The target is a TetR-like C-terminal domain-containing protein from Streptomycetaceae.

Target sequence: MSRRCLFTKVTTDLLRELDERLHPLVEETEVGFTGKPLLELFRHAEQERDLYRVILRGEGDGKALRTFSDGSVRRVAAVFSTRADHTRVEPRLPAELLARAWVGEHLSVLHWWLEQDAPPMPAEEATRMLLELAIHGRFWASGFTAPA

Starting binder sequence: MSTEEIIEALEEIKKENKEIKEIVNEEIKKVRDDLGLIEIYFDLRDIDQKLMDEIARINYEIRELRKL

Predicted complex (target, then binder):
């Protein structure tokens, strides 16, 4: 088996394992987006640190990174759309924009978190902070008083 | 049950959900900074989100009933 074939198999197997771990957690929340899938992603990435770093750096032909990123965007966009339909709430921003911003932010943080010699904080703390940021916004997160 | 009586019942359920949401948020504050309780933190966040979604659905149902 060539090096390219082995790399593709290993990264495909990794991403399939991730999907299997996330699937029940996403179904548990059915209409919401909580921190449980994000925590599981960070825990899985910590267990498979070297392979996730390779994927996130875009090494190889970049296909594994594109598959991970594009698949994540589609999944998140579907969650936002399903929730809007279920609640009958009109989104203020387009679902694709929201999904891309969400995925981009989280993949950037995950990559930074994995590239340190030691994790800057535990996976549990990182995902709690990211959920707090998502709920309360960057203004609050930066230390300003929430608007009235 | 009249339309008005149904709307009043929905308003009461919404009020109850809002009161539960306040309790959940106070519990979140108690556990938020304790990583030994991280699973409880995420469970409370999930409950809070489900309450928010139910309130939104109730608001929609009331709007539809008021068109009648």

All structures and outcomes here are computed predictions, and none comes from an experiment.

## Step 1: Y41L, D46L, Q49Y, D53T

In the starting binder, Y41 hydrogen-bonds to target E132, D46 touches target T34, Q49 bonds to the target's F33 backbone, and D53 forms a salt bridge with target R83. The variant scores far below the start and is dropped. It cannot be placed reliably on the target, possibly because several polar links are disturbed together.

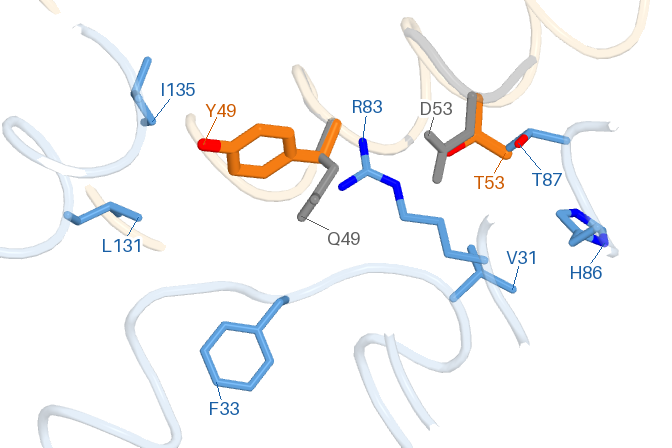
Q49Y and D53T, overlaid on the earlier pose near target F33, R83 and T87, with old side chains gray, new ones orange and target residues blue. Only one of the repeated predictions is pictured each time, with dashes for its possible hydrogen bonds; the text counts only contacts that most of the models share.

## Step 2: I38N, D43Y, D46N, M52D

Binder I38 rests against target E124, D43 pairs with target K36, D46 meets target T34, and M52 grazes target R83. The predicted effect is strongly negative, and the binding mode becomes uncertain. Removing acidic groups near target K36 may contribute.

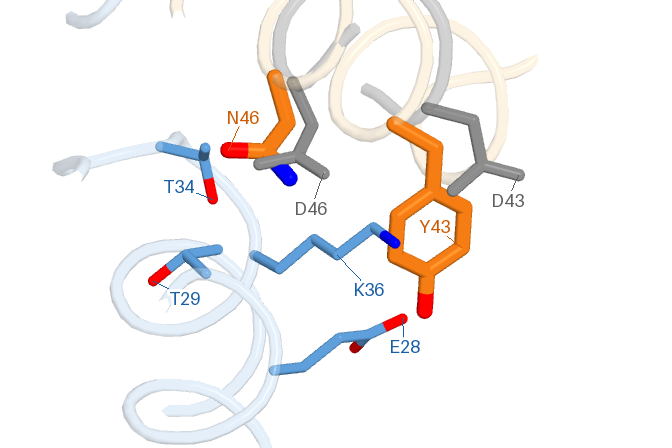
D46N and D43Y, overlaid on the earlier pose beside target E28, T34 and K36.

## Step 3: R32Q, E39Q, R45K, D53E

Binder R32 makes a backbone hydrogen bond with target R128, while E39, R45 and D53 form salt bridges with target R43, E132 and R83, respectively. These mutations are predicted to weaken binding greatly. No dependable arrangement emerges, which suggests that even mild changes in charge and reach add up.

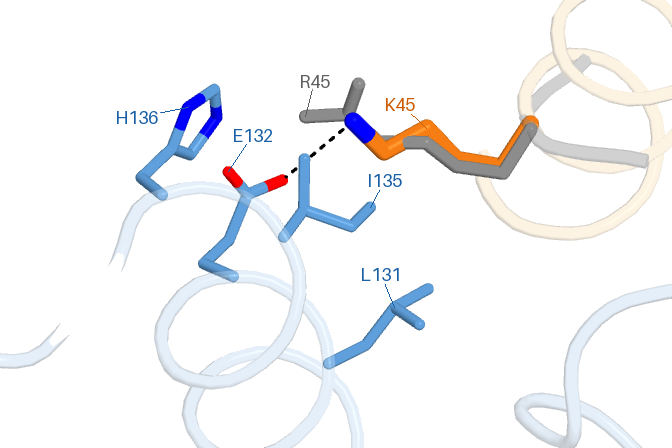
R45K beside target L131, E132 and I135.

## Step 4: R32Y, F42L

Binder R32 contacts target R128, and F42 sits among target G35, K36, L39, T127 and L131. The pair scores far below the start, with no well-defined complex. Leucine may fill the phenyl ring's space poorly, although R32Y could share the responsibility.

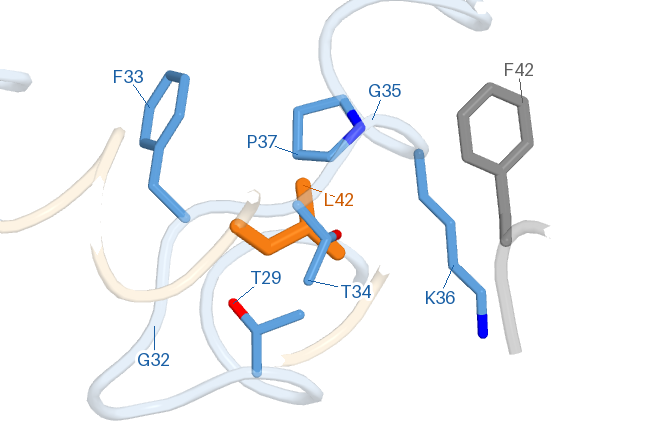
F42L, overlaid on the earlier pose near target T34, G35 and K36.

## Step 5: T3I, N25Q, Y41I, Q49Y

T3 and N25, in the binder's first helix, have no steady target contact, whereas Y41 and Q49 hydrogen-bond to target E132 and F33. The predicted effect is large and negative. The binder's position is unresolved, and the two interface mutations are the likelier cause.

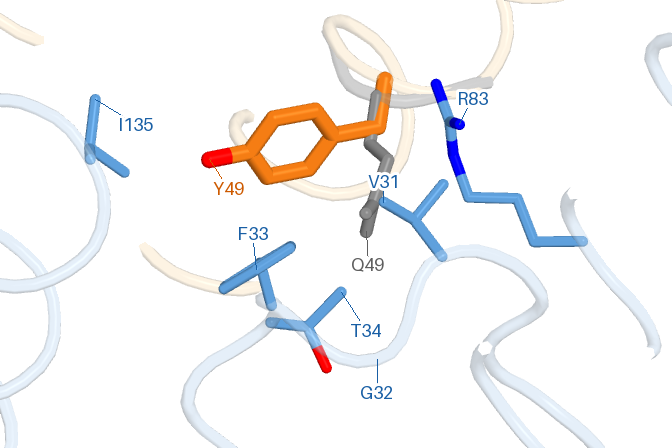
Q49Y near target V31, F33 and R83.

## Step 6: R32D, E39L, D43Y, R57S

Binder R32 meets target R128, E39 and D43 pair with target R43 and K36, and R57 lies against target H86 and T87. Predicted binding weakens sharply, and no reliable placement is found. Losing the acidic partners of target R43 and K36 is a plausible reason.

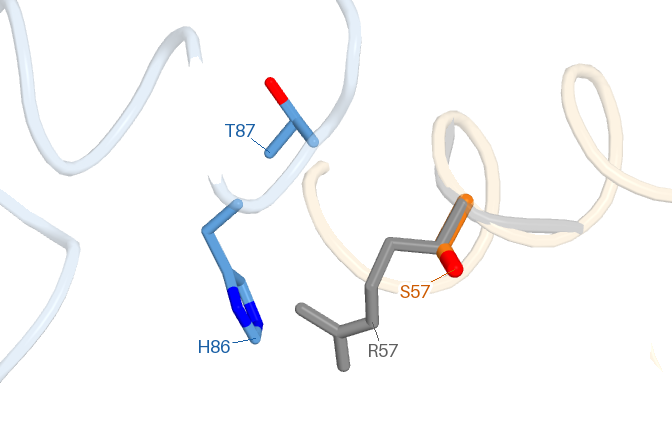
R57S, overlaid on the earlier pose beside target H86 and T87.

## Step 7: L35T, R45W

L35, in the binder's loop, touches target P122, E124 and E125. R45, in its second helix, lies across target L131 and I135 and pairs with target E132. The variant scores above the start and becomes the best design so far.

Binder W45 covers target L131, I135 and H136, binder R32 takes over the salt bridge to target E132, and T35 touches only target E124. The broad indole ring probably suits this largely nonpolar patch, though neither mutation is tested alone.

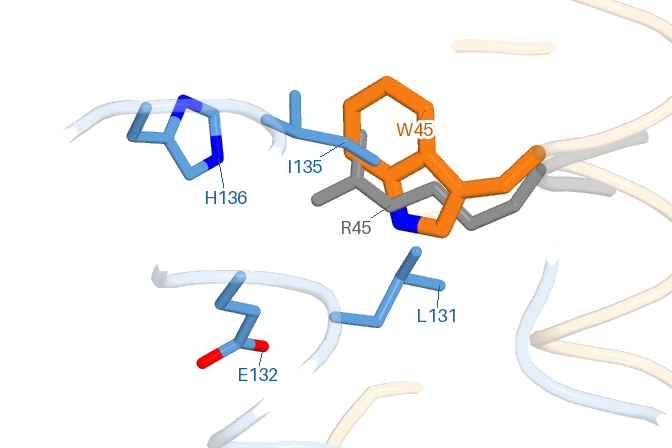
R45W among target L131, E132, I135 and H136.

## Step 8: R32Y, W45G, K50T, R57K

Binder R32 now engages target R128 and E132, W45 covers the target's L131 patch, K50 brushes target T29 and V31, and R57 meets target H86 and T87. The result scores far below the best design so far and has no settled orientation. Glycine removes the indole and may also destabilize the helix.

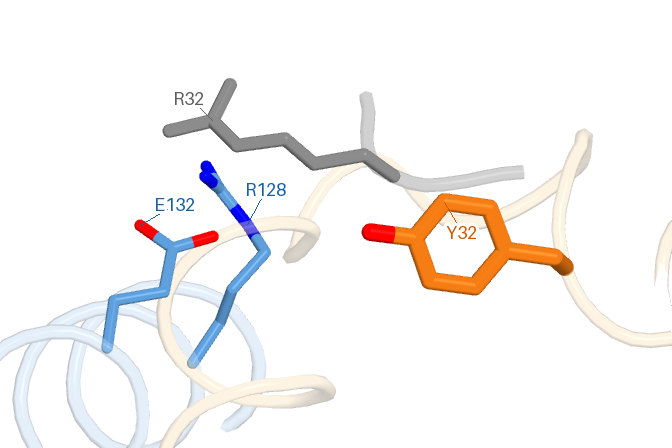
R32Y, overlaid on the earlier pose near target R128 and E132.

## Step 9: I38V, D46G, K50Q, R57H

Binder I38 touches target E124 and R128, D46 bonds to target T34 and K36, K50 skims target T29 and V31, and R57 rests on target H86 and T87. The predicted effect is negative. Binder H57 gains a hydrogen bond to the target's H86 backbone, but V38 no longer reaches target R128 and G46 loses its polar links. These losses may outweigh the gain.

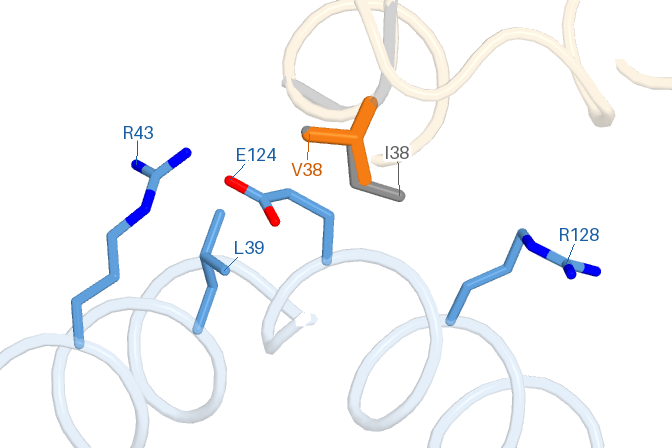
I38V near target E124 and R128.

## Step 10: F42Y, D46E, Q49K, D53E

Binder F42 occupies the pocket around target L39 and L131, D46 and D53 pair with target K36 and R83, and Q49 contacts target V31, F33 and R83. The combination is predicted to weaken binding severely, leaving the complex ill-defined. Both acids keep their charge, so side-chain fit or the new lysine near target R83 may be responsible.

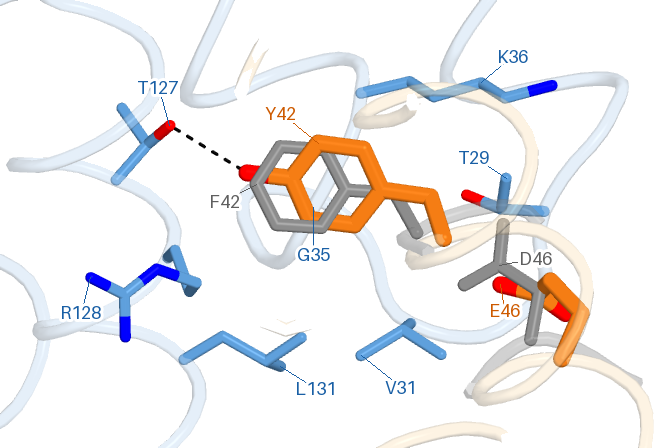
F42Y and D46E near target T29, K36, T127 and L131.

## Step 11: F42Y, R57Q

The binder's F42 ring borders target T127 and R128, and R57 leans on target H86 and T87. This variant scores below the best design so far. Binder Y42 adds hydrogen bonds to target T127 and the R128 backbone, but Q57 scarcely reaches the target and Q49 loses its packing against target F33. The new bonds may not repay those losses or the cost of burying a hydroxyl.

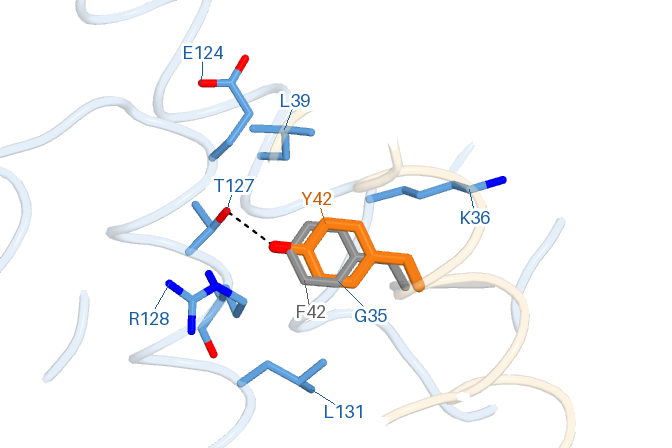
F42Y among target L39, T127, R128 and L131.

## Step 12: T35V, F42Q, D46Q, Q49Y

Binder T35 touches target E124, F42 fills its pocket, D46 bonds to target T34 and K36, and Q49 bonds to target F33 and R83. A large negative effect is predicted, with no trustworthy binding geometry. A polar glutamine is probably a poor match for target L39 and L131.

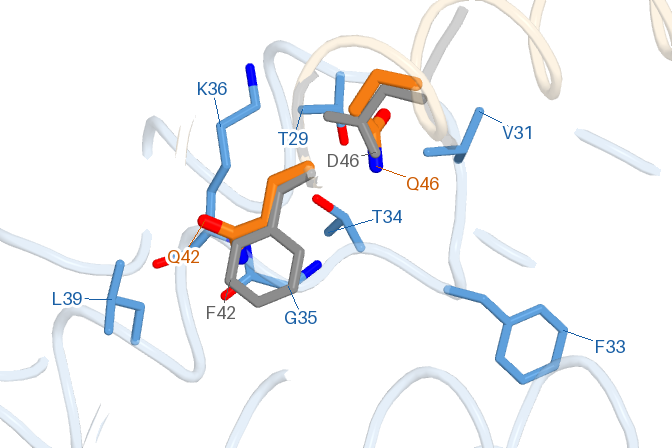
F42Q and D46Q, overlaid on the earlier pose near target T34, K36 and L39.

## Step 13: R32Y, Y41F, F42Y, D46W

Binder R32 and Y41 both engage target R128 and E132, while F42 and D46 both contact target K36. The variant scores far below the best design so far.

All the new rings find partners: Y32 bonds to target E132, F41 touches target L131, Y42 bonds to target T127, and W46 reaches target T29. However, the salt bridges from binder positions 32 and 46 disappear, and Q49 slips off target V31 and F33. Added bulk seems a poor substitute for those interactions.

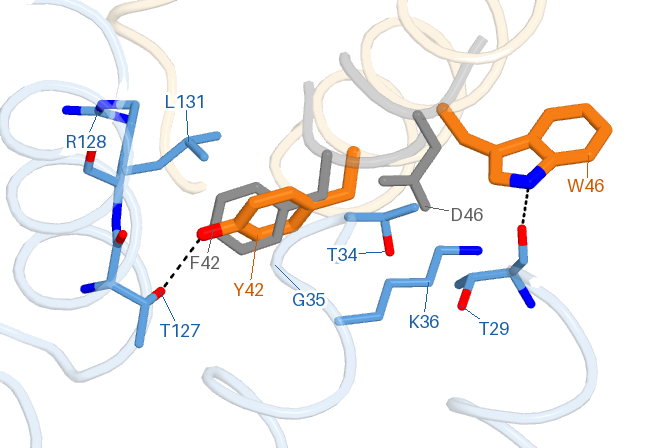
F42Y and D46W near target T29, T34, K36 and T127.

## Step 14: D33E, I38L

Binder D33 only brushes target R128, and I38 sits against target E124 and R128. These mutations are predicted to weaken binding. L38 keeps the same partners, but E33 has no steady contact, T35 leaves target E124, and E39 loses its salt bridge to target R43. A small change in shape may shift neighboring binder residues.

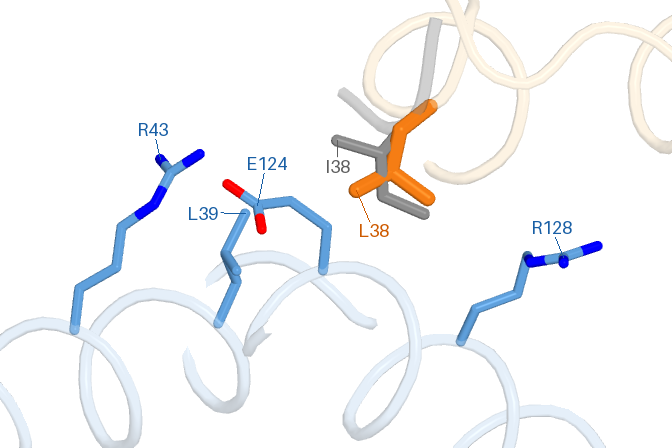
I38L beside target R43, E124 and R128.

## Step 15: Y41W, F42Y, W45L, Q49F

Binder Y41, F42 and W45 line the target helix from T127 to H136, and Q49 hydrogen-bonds to target F33 and R83. The predicted effect is strongly negative. Binder L45 reaches only target I135, while W41 and F49 make contact without the earlier hydrogen bonds. Y42 bonds to target T127, which apparently does not compensate.

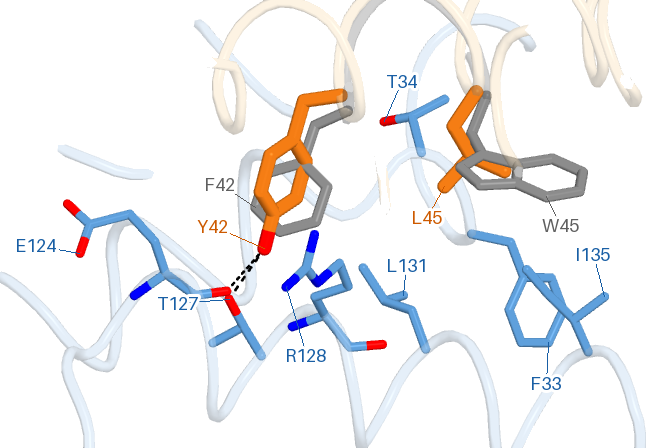
F42Y and W45L near target T127, L131 and I135.

## Step 16: E11K, T35L, R57Y, E61L

Binder E11 and E61 make no steady target contact, T35 touches target E124, and R57 lies on target H86 and T87. Together the mutations are predicted to strengthen binding, and all are carried forward.

The restored L35 regains target E125, and Y57 rests against target T87 and R88. A neutral ring may suit this arginine-bearing surface better than another positive charge. No mutation is isolated, and the contacts reveal no role for K11 or L61.

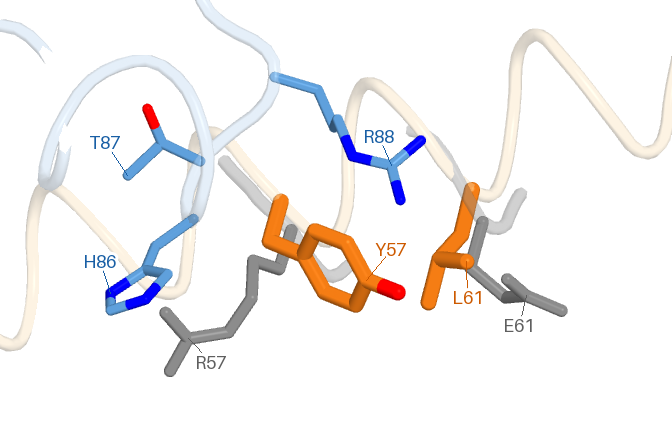
R57Y and E61L, with target H86, T87 and R88.

## Step 17: F42N, D46T, Q49W, A56S

In the updated binder, F42 remains in its pocket, D46 touches target T29, Q49 meets target V31 and R83, and A56 grazes target T87 and V89. The variant scores far below the best design so far and cannot be positioned with confidence. A small, polar asparagine probably leaves the pocket underfilled.

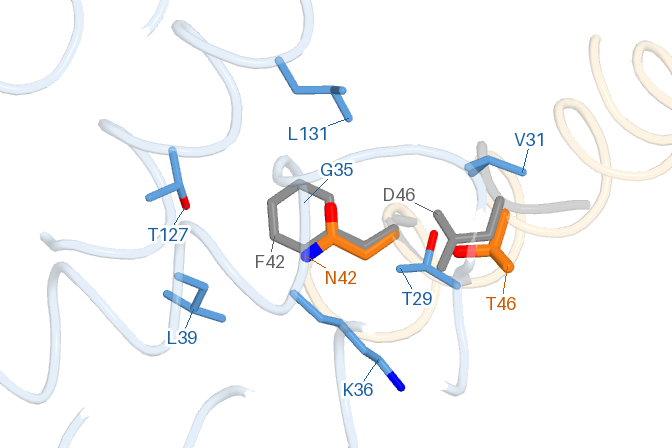
F42N and D46T, overlaid on the earlier pose near target T29, K36, L39 and L131.

## Step 18: D34N, Y41L

Binder D34 lightly contacts target R128, while Y41 lies against it and hydrogen-bonds to target E132. The predicted effect is negative. L41 still touches target R128 but cannot make the hydrogen bond. That loss may matter more than a new salt bridge between binder D33 and target R128.

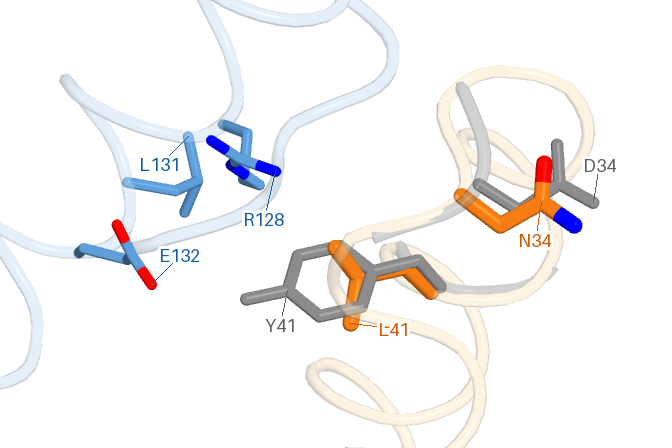
Y41L and D34N near target R128, L131 and E132.

## Step 19: D33N, D34P, L35K, F42H

Binder D33 and D34 skim target R128, L35 touches target E124 and E125, and F42 nestles against target L39 and L131. Binding is predicted to weaken greatly, and no clear placement remains. Proline may distort the loop, and histidine may be too polar for the pocket.

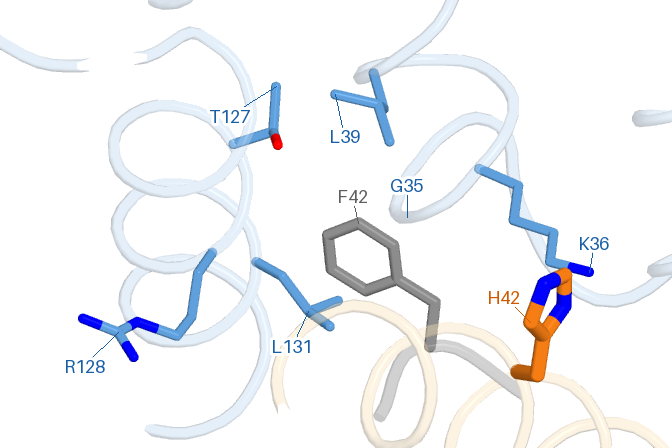
F42H, overlaid on the earlier pose among target K36, L39, T127 and L131.

## The resulting design

The best design overall comes from step 16. It differs from the start by E11K, R45W, R57Y and E61L, scores far above it, and has a confidently predicted interface.

Final binder sequence: MSTEEIIEALKEIKKENKEIKEIVNEEIKKVRDDLGLIEIYFDLWDIDQKLMDEIAYINYLIRELRKL

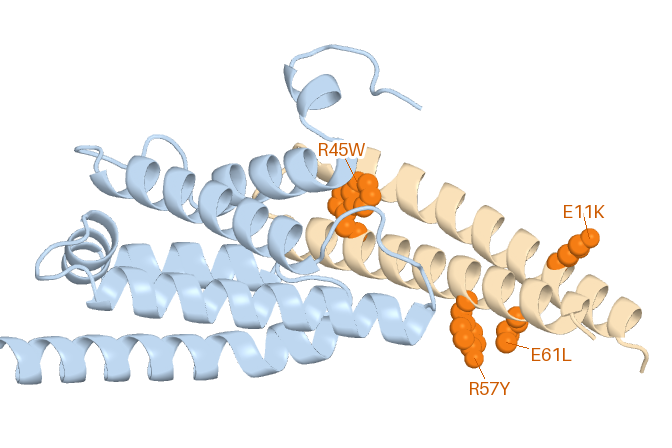
The final complex, with the target pale blue, the binder pale orange and the side chains that differ from the start as orange spheres.

## What this target wants from a binder

The predictions favor an aromatic core on the binder's second helix. F42 fills the pocket between target K36, L39, T127 and L131, W45 covers target L131 and I135, and Y41 lies against target R128 while hydrogen-bonding to target E132. Nonpolar L35 and I38 meet target E124 at one end of the interface, and Y57 and Y60 meet target R88 at the other.

Around this core, the favored designs keep matched polar groups. Binder E39, D43 and D53 pair with target R43, K36 and R83, binder R32 pairs with target E132, and binder Q49 hydrogen-bonds to target R83.

The predictions argue against replacing binder F42, even with tyrosine, and against shrinking W45, removing the Y41 hydroxyl, reshaping I38, putting a ring at position 49, or changing D46 or the paired acids. Every step combines mutations, so these preferences for single positions remain inferences.